Minibinder designs against the Staphylococcus aureus lactose PTS EIIB domain

The target is the PTS EIIB type-3 domain of the PTS system lactose-specific EIICB component from Staphylococcus aureus.

Target sequence: QTNVLVLCAGGGTSGLLANALNKAAEEYHVPVKAAAGGYGAHMDIMKEYQLIILAPQVASNYEDIKQDTDRLGIKLAKTQGAEYIKLTRDGQAALDFVQQQFEN

Starting binder sequence: SKEDLKIFGELYDGLKNILNKTNELEKLKEMGLKLKKKAEKHPVAKEFAEFIGFISEKINDAATLRDIFKEIAQLTKIHMKEIEEAEEAAEN

Backbone model:
């Protein structure tokens, strides 16, 4: 199972994306489980995840977070505004985005 | 473009107006759907407009809806910065 953490500034939109991912994973029988969180609270739980997705509001922290994710062997992805908004509404696109992070 | 920045500036102002005007769920939904209708007239704002409409219909908690409107306002400003940066790169 691939555990995915979605981080945003307030936690609201990351919950929408996590829900879209979980619904799509169940529908298509893909072993993905997503959770949502706010930036800052992630430090205690990062080890539980194989991928962290950064909402655009926190993408400026990419380099700081990458130091930790590289050390822990966790994949890190950032998103741009329109892309992120689409993913929150389109679970299949969100699932494709996740799967792409584990491809070459 | 300068026109795209004007469109997103107006979208940003619309979101702030909603947040300044009301805390009531029904009014938040009404104003969100009106803003979606206005914004969707511009192809460049299509994704933002559709999202605003989506969350205005889906979210049934006023505090949650207000927080998401605040996040969309932030995303709109970030998108405006992205447009500005792309235009500066094209000039050079």
């Amino acid at each position: 199972q691939t555990n995915v953490l979605v981080l945003c500034a307030g936690g609201g939109t990351s919950g929408l994306l996590a829900n879209a991912l979980n619904k799509a994973a169940e529908e298509y029988h893909v072993p993905v489980k997503a959770a949502a969180g706010g930036y800052g609270a992630h430090m205690d739980i990062m080890k539980e995840y194989q991928l962290i997705i950064l909402a655009p509001q926190v993408a400026s922290n990419y380099e700081d977070i990458k130091q930790d994710t590289d050390r822990l062997g966790i994949k890190l992805a950032k998103t741009q505004g329109a892309e992120y908004i689409k993913l929150t509404r389109d679970g299949q696109a969100a699932l494709d985005f996740v799967q792409q992070q584990f491809e070459n | 473009s300068k026109e795209d920045l004007k469109i997103f500036g107006e979208l940003y102002d619309g979101l702030k107006n909603i947040l300044n005007k009301t805390n009531e769920l029904e009014k938040l939904k009404e104003m969100g759907l009106k803003l979606k209708k206005k914004a969707e007239k511009h192809p460049v704002a299509k994704e933002f407009a559709e999202f605003i409409g989506f969350i205005s219909e889906k979210i049934n908690d006023a505090a949650t809806l207000r927080d998401i409107f605040k996040e969309i306002a932030q995303l709109t400003k970030i998108h405006m910065k992205e447009i500005e940066e792309a235009e500066e790169a094209a000039e050079n």

Every structure and outcome described here comes from computational prediction, and none from measurement.

1. E71L ranks lower than the starting sequence, which remains the parent. On binder helix 4, E71 hydrogen bonds to the backbone of target G10 and T13 and to the T13 side chain, where a glycine-rich loop enters a helix. Such sites often present backbone amides that suit a carboxylate. Leucine cannot accept these bonds, which probably explains the loss, although the variant has no reliable pose to inspect.

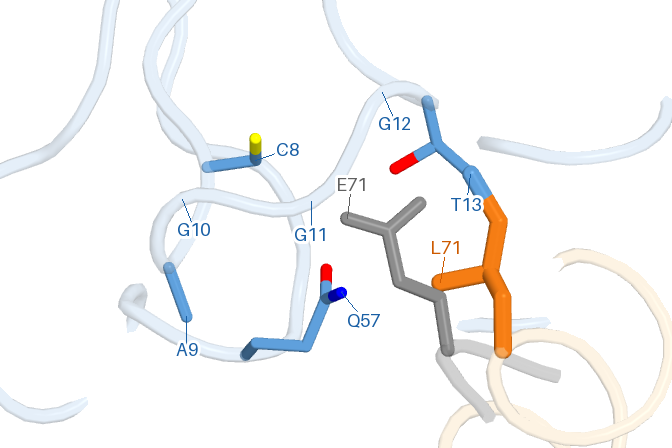
E71L, with the old side chain in gray, the new one in orange, and target residues C8 to T13 and Q57 in blue. Each close-up shows one of several predicted models, with close polar atoms joined by dashes; only those that persist from model to model count as bonds in the text.

2. E47G+F48L+E71H underperforms the parent sequence by a wide margin in silico and is dropped. On helix 3 of the parent, E47 lies against target K86 and forms a salt bridge with target R89, while F48 rests on target I85. The substitutions remove the acids at 47 and 71 and shrink a hydrophobic side chain. The resulting pose is uncertain, and their effects cannot be separated.

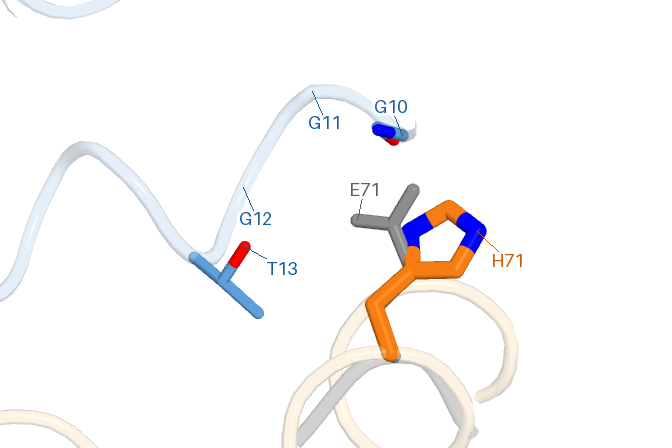
E71H near target G10, G11, G12 and T13, with the parent binder superimposed on the new pose.

3. E50W+F51Y+E71L is far inferior by the score, so the parent sequence stays. Binder E50 originally pairs with target R89, and binder F51 sits among target L16, I85 and R89. Tryptophan gives up the charge pair, and tyrosine brings a hydroxyl to a largely nonpolar contact. Either could add to the cost of E71L, but the complex is too poorly defined to tell.

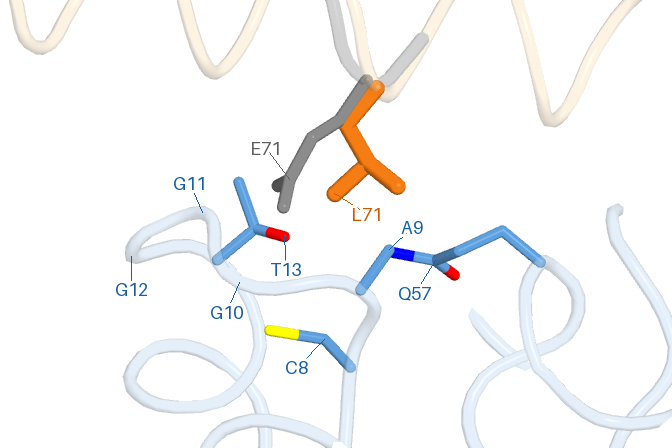
The E71L substitution beside target residues C8 to T13 and Q57.

4. E50W+F54E+E71L is predicted to be strongly deleterious and is not kept. Along with the acids at binder positions 50 and 71, this design loses the helix 3 ring, F54, that leans on target R89. A glutamate there could in principle pair with the arginine, but no dependable pose shows whether it does.

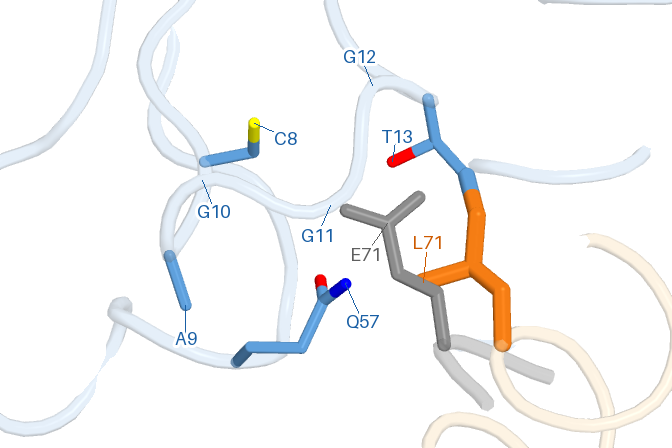
E71L shown with target Q57 and the stretch from C8 to T13.

5. With E50Y+E71F+Q74F, the modelled interaction gets much weaker, and the parent sequence is retained. Q74, on binder helix 4, only grazes target A9 and Q57, whereas binder E50 and E71 make polar bonds to target R89 and the glycine-rich loop. Aromatic rings probably forfeit those bonds and may crowd the loop, though their placement is uncertain.

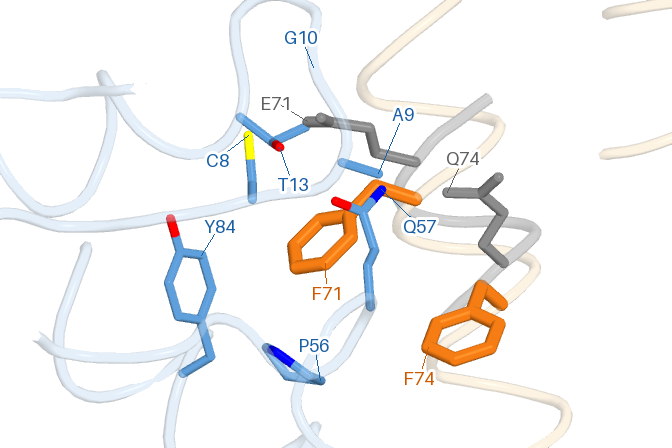
E71F and Q74F among target C8, A9, G10, T13, P56, Q57 and Y84.

6. F48M underperforms in silico and is set aside. In the parent sequence, this helix 3 phenylalanine lies against target I85. Methionine is also hydrophobic, yet the variant cannot be placed on the target with confidence. A broad, rigid ring may cover I85, or support the binder's own helices, better than a flexible chain does.

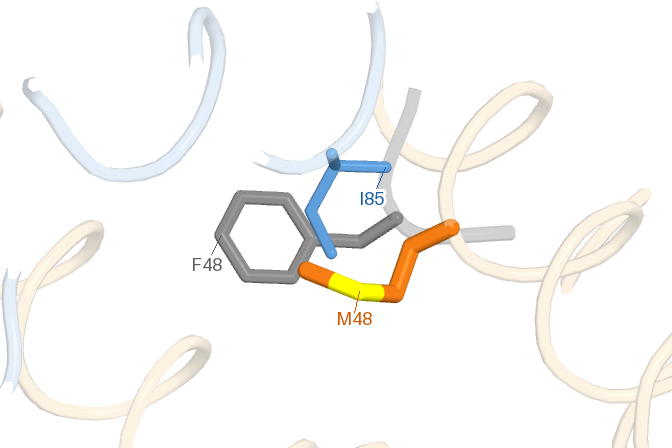
F48M next to target I85.

7. E47D+F51M+I68V ranks slightly higher and becomes the parent sequence. The shorter D47 still touches target K86 but loses the salt bridge to R89. M51 keeps target L16 and I85 and exchanges R89 for T88. On helix 4, V68 brushes target G12 and T13, where isoleucine brushed T13 and L16. Elsewhere, binder F54 gains contact with target L16 and binder H79 with target A82, while binder E50 and K58 lose their respective links to R89 and L16. New packing may just offset the lost salt bridges, but no single substitution can take the credit.

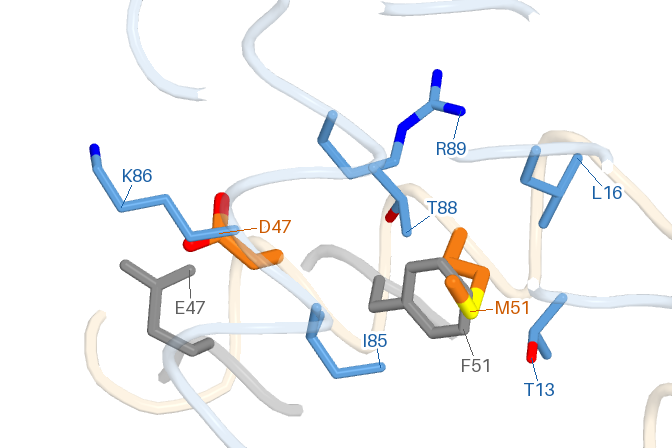
F51M and E47D with target T13, L16, I85, K86, T88 and R89.

8. E71D is predicted to be neutral, and the parent sequence keeps glutamate. Aspartate preserves the hydrogen bonds to target Q57 and to the backbone and side chain of T13, loses the one to the G12 backbone, and comes against G11. Binder M51 picks up target R89 as binder F54 leaves target L16. Set beside E71L, this suggests that the carboxylate matters more than the length of the chain carrying it.

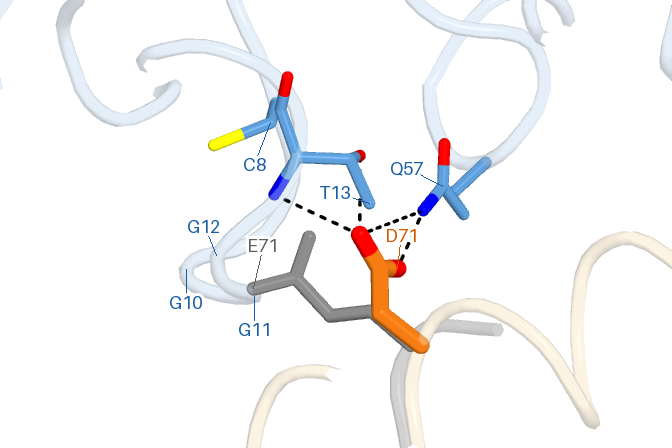
E71D beside target C8, G10, G11, G12, T13 and Q57.

9. F8Y+F54D+H79F is inferior by the score and is not carried forward. In the parent sequence, F8 on helix 1 has no persistent target contact, F54 lies across target L16 and R89, and H79 on helix 4 meets target A82. Lost packing at 54, a poorer fit at 79 or a disturbed fold at 8 could each contribute. With no trustworthy pose, the cause stays open.

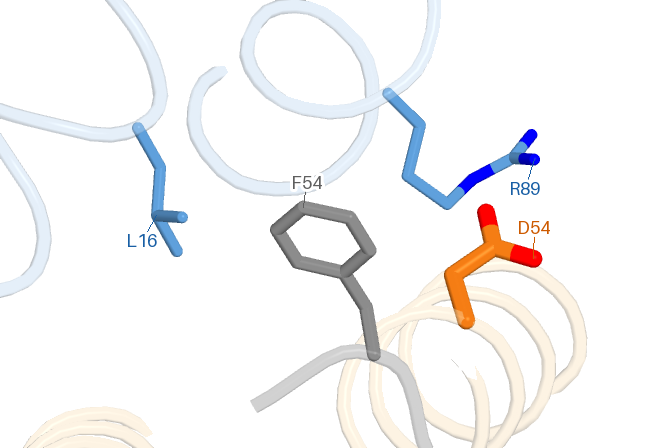
F54D with target L16 and R89.

10. With M51L, the modelled interaction gets stronger, and this design becomes the parent sequence. Methionine at this helix 3 position contacts target L16, I85 and T88, whereas leucine settles against I85 and R89. The gain belongs to this substitution alone. A plausible reason is that the branched, less flexible leucine fits well between I85 and the aliphatic part of the arginine, giving up less freedom on binding.

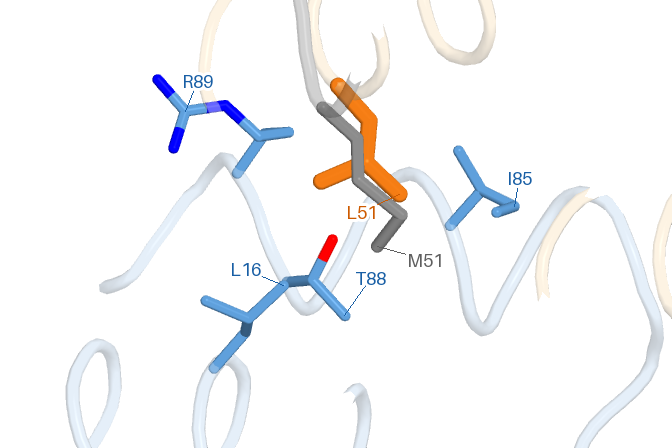
M51L among target L16, I85, T88 and R89.

11. D67Q ranks about level with the parent sequence, which is unchanged. On binder helix 4, the aspartate makes no lasting target contact, and glutamine only skims target G10 and G12. Binder E71 gains a hydrogen bond to the G10 backbone and contact with G12, while binder Q74 takes over its bond to target Q57. Binder D47 loses target K86. These small rearrangements appear to cancel.

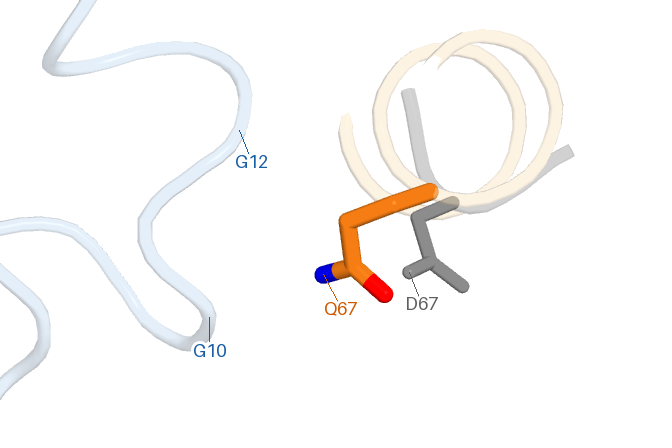
D67Q near target G10 and G12.

12. G53E makes no appreciable difference in silico and is not adopted. Neither residue at this helix 3 position engages the target consistently, which probably explains why the added charge is tolerated. Binder E71 gains contact with target G12 and gives up its hydrogen bond to target Q57.

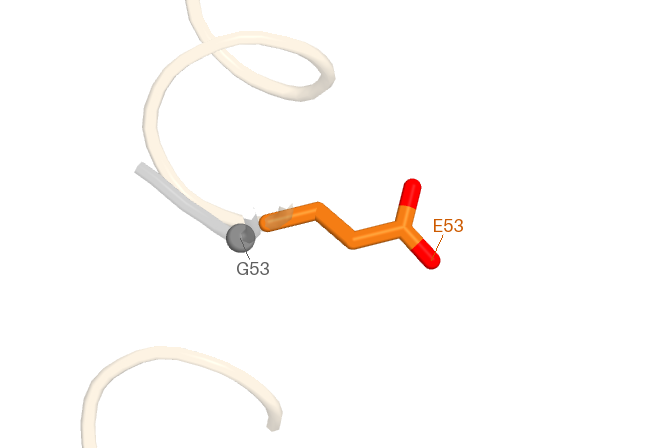
G53E on the binder, with no target residue close enough to be drawn.

13. E71Y ranks far lower, and the parent sequence stands. Tyrosine contacts target T13, L16, Q57 and Y84 and hydrogen bonds to Q57 and Y84, but glutamate's bonds to the G12 and T13 backbone and the T13 side chain are gone. On helix 3, binder L51 loses target I85 and R89, and binder F54 also loses R89, which now meets binder D47 and E50. The bulky, neutral ring seems both to leave the loop without its acid and to displace the hydrophobic packing, and its new contacts do not compensate.

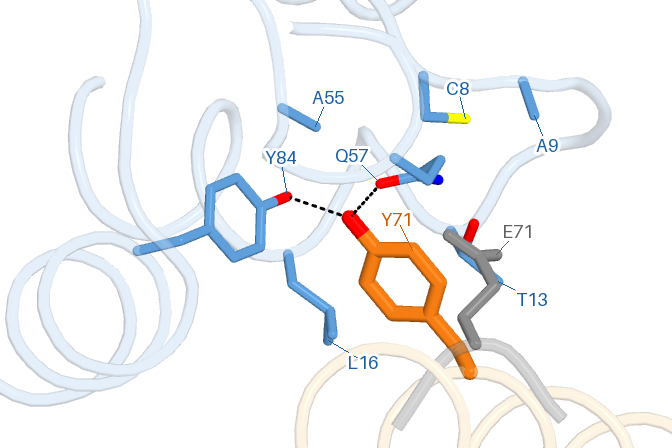
E71Y with target C8, A9, T13, L16, A55, Q57 and Y84.

14. D67Q+V68I+L75I outperforms the parent sequence by a wide margin in silico and replaces it. All three substitutions lie on binder helix 4. Q67 lightly touches target G10 and G12. I68, a return to the starting residue, rests against target G12 and L16, which valine only grazed. I75 keeps leucine's contacts with target P56, Q57, Y84 and I85 and adds G81. Binder E71 trades its bond to Q57 for one to the G10 backbone and contact with G12. Since D67Q alone is neutral, closer packing by one or both isoleucines is the likelier explanation, though neither is tested alone.

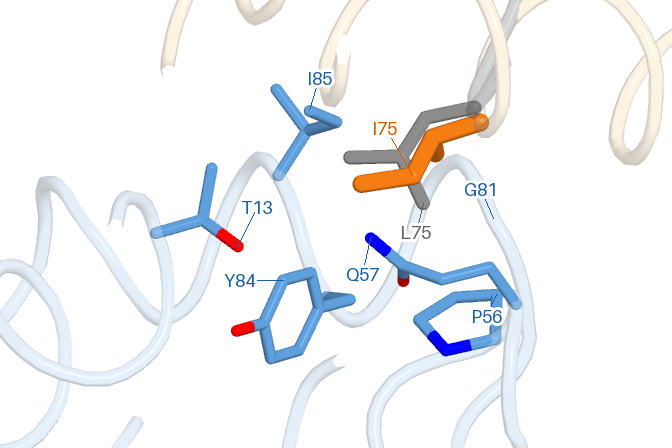
L75I among target T13, P56, Q57, G81, Y84 and I85.

15. F54D+Q67D+H79A leaves the modelled interaction about as strong as before, so the parent sequence is kept. D54 scarcely reaches target R89, D67 loses the light contact with the target loop, and A79 only skims target G81 and A82, where histidine rested on A82. Binder I68 loses target L16, and binder E71 exchanges its G10 bond and G12 packing for a bond to target Q57. Meanwhile, binder D47 forms a salt bridge with R89 and binder E50 lies against it, which may offset the lost packing.

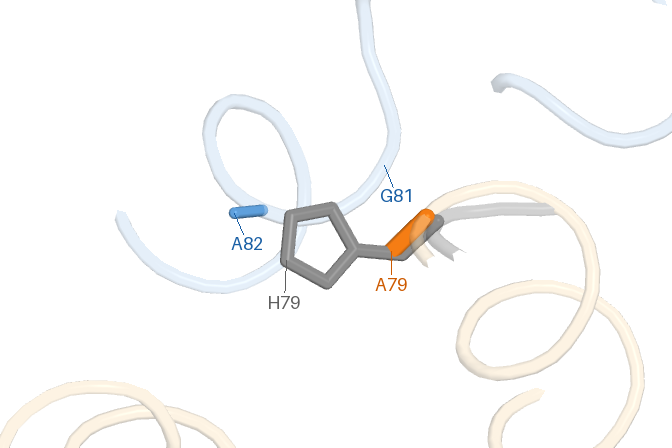
H79A beside target G81 and A82.

16. F54D+S56L+Q74E is predicted to be neutral and does not displace the parent sequence. D54 replaces the ring's packing against target R89 with a salt bridge, and binder E50 pairs with that arginine too. Binder position 56, on helix 3, still has no steady contact, and E74 remains as marginal to target A9 and Q57 as glutamine was. In this background, charge pairing with R89 seems able to stand in for aromatic packing, so F54D need not be the cause of the decline in design 9.

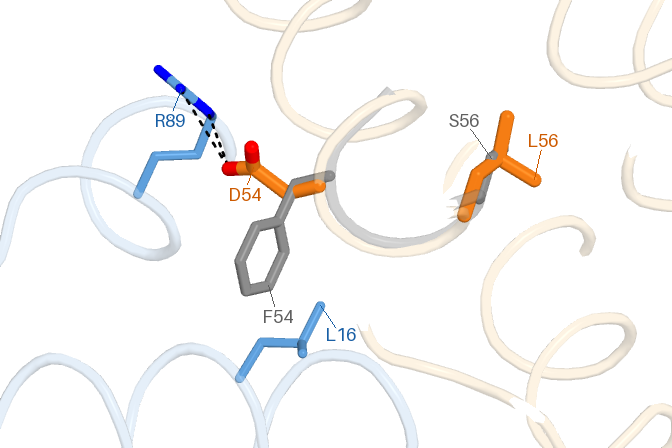
F54D and S56L with target L16 and R89.

The best design overall is design 14, which differs from the start by E47D+F51L+D67Q+L75I. It ranks far higher than the starting sequence, and its interface is predicted with confidence.

Final binder sequence: SKEDLKIFGELYDGLKNILNKTNELEKLKEMGLKLKKKAEKHPVAKDFAELIGFISEKINDAATLRQIFKEIAQITKIHMKEIEEAEEAAEN

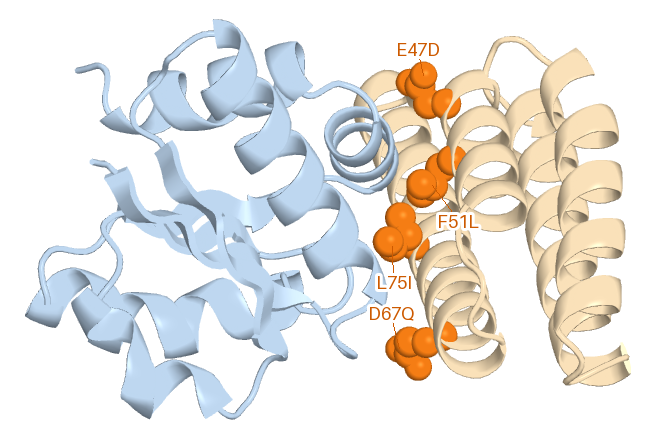
The whole final complex, with the target in pale blue, the binder in pale orange and the side chains that differ from the start as orange spheres.

The predictions most clearly favor a carboxylate at binder position 71. In the final model, E71 hydrogen bonds to the target backbone from G10 through T13 and to the T13 side chain. Aspartate does about as well, while every design with leucine, histidine, phenylalanine or tyrosine there ranks lower.

Around this acid, the predictions favor well-fitted hydrophobic side chains. On binder helix 3, these are phenylalanine over methionine at 48, against target A82 and I85, and leucine over methionine at 51, against target I85 and R89, with I55 covering target L16. On helix 4, the best design combines I68, against target G12 and L16, with I75, among target P56, Q57, G81, Y84 and I85. Binder I78 also covers P56 and Q57, and binder E82 meets target Q80 and hydrogen bonds to the G81 backbone.

The edges appear more permissive: target R89 accepts either an aromatic or an acidic partner at binder position 54 in the final background, and binder positions 53 and 67 tolerate the charge changes tried. The changes to avoid, by these predictions, are losing the acid at 71, especially to a bulky ring, and putting flexible methionine in place of F48 or L51.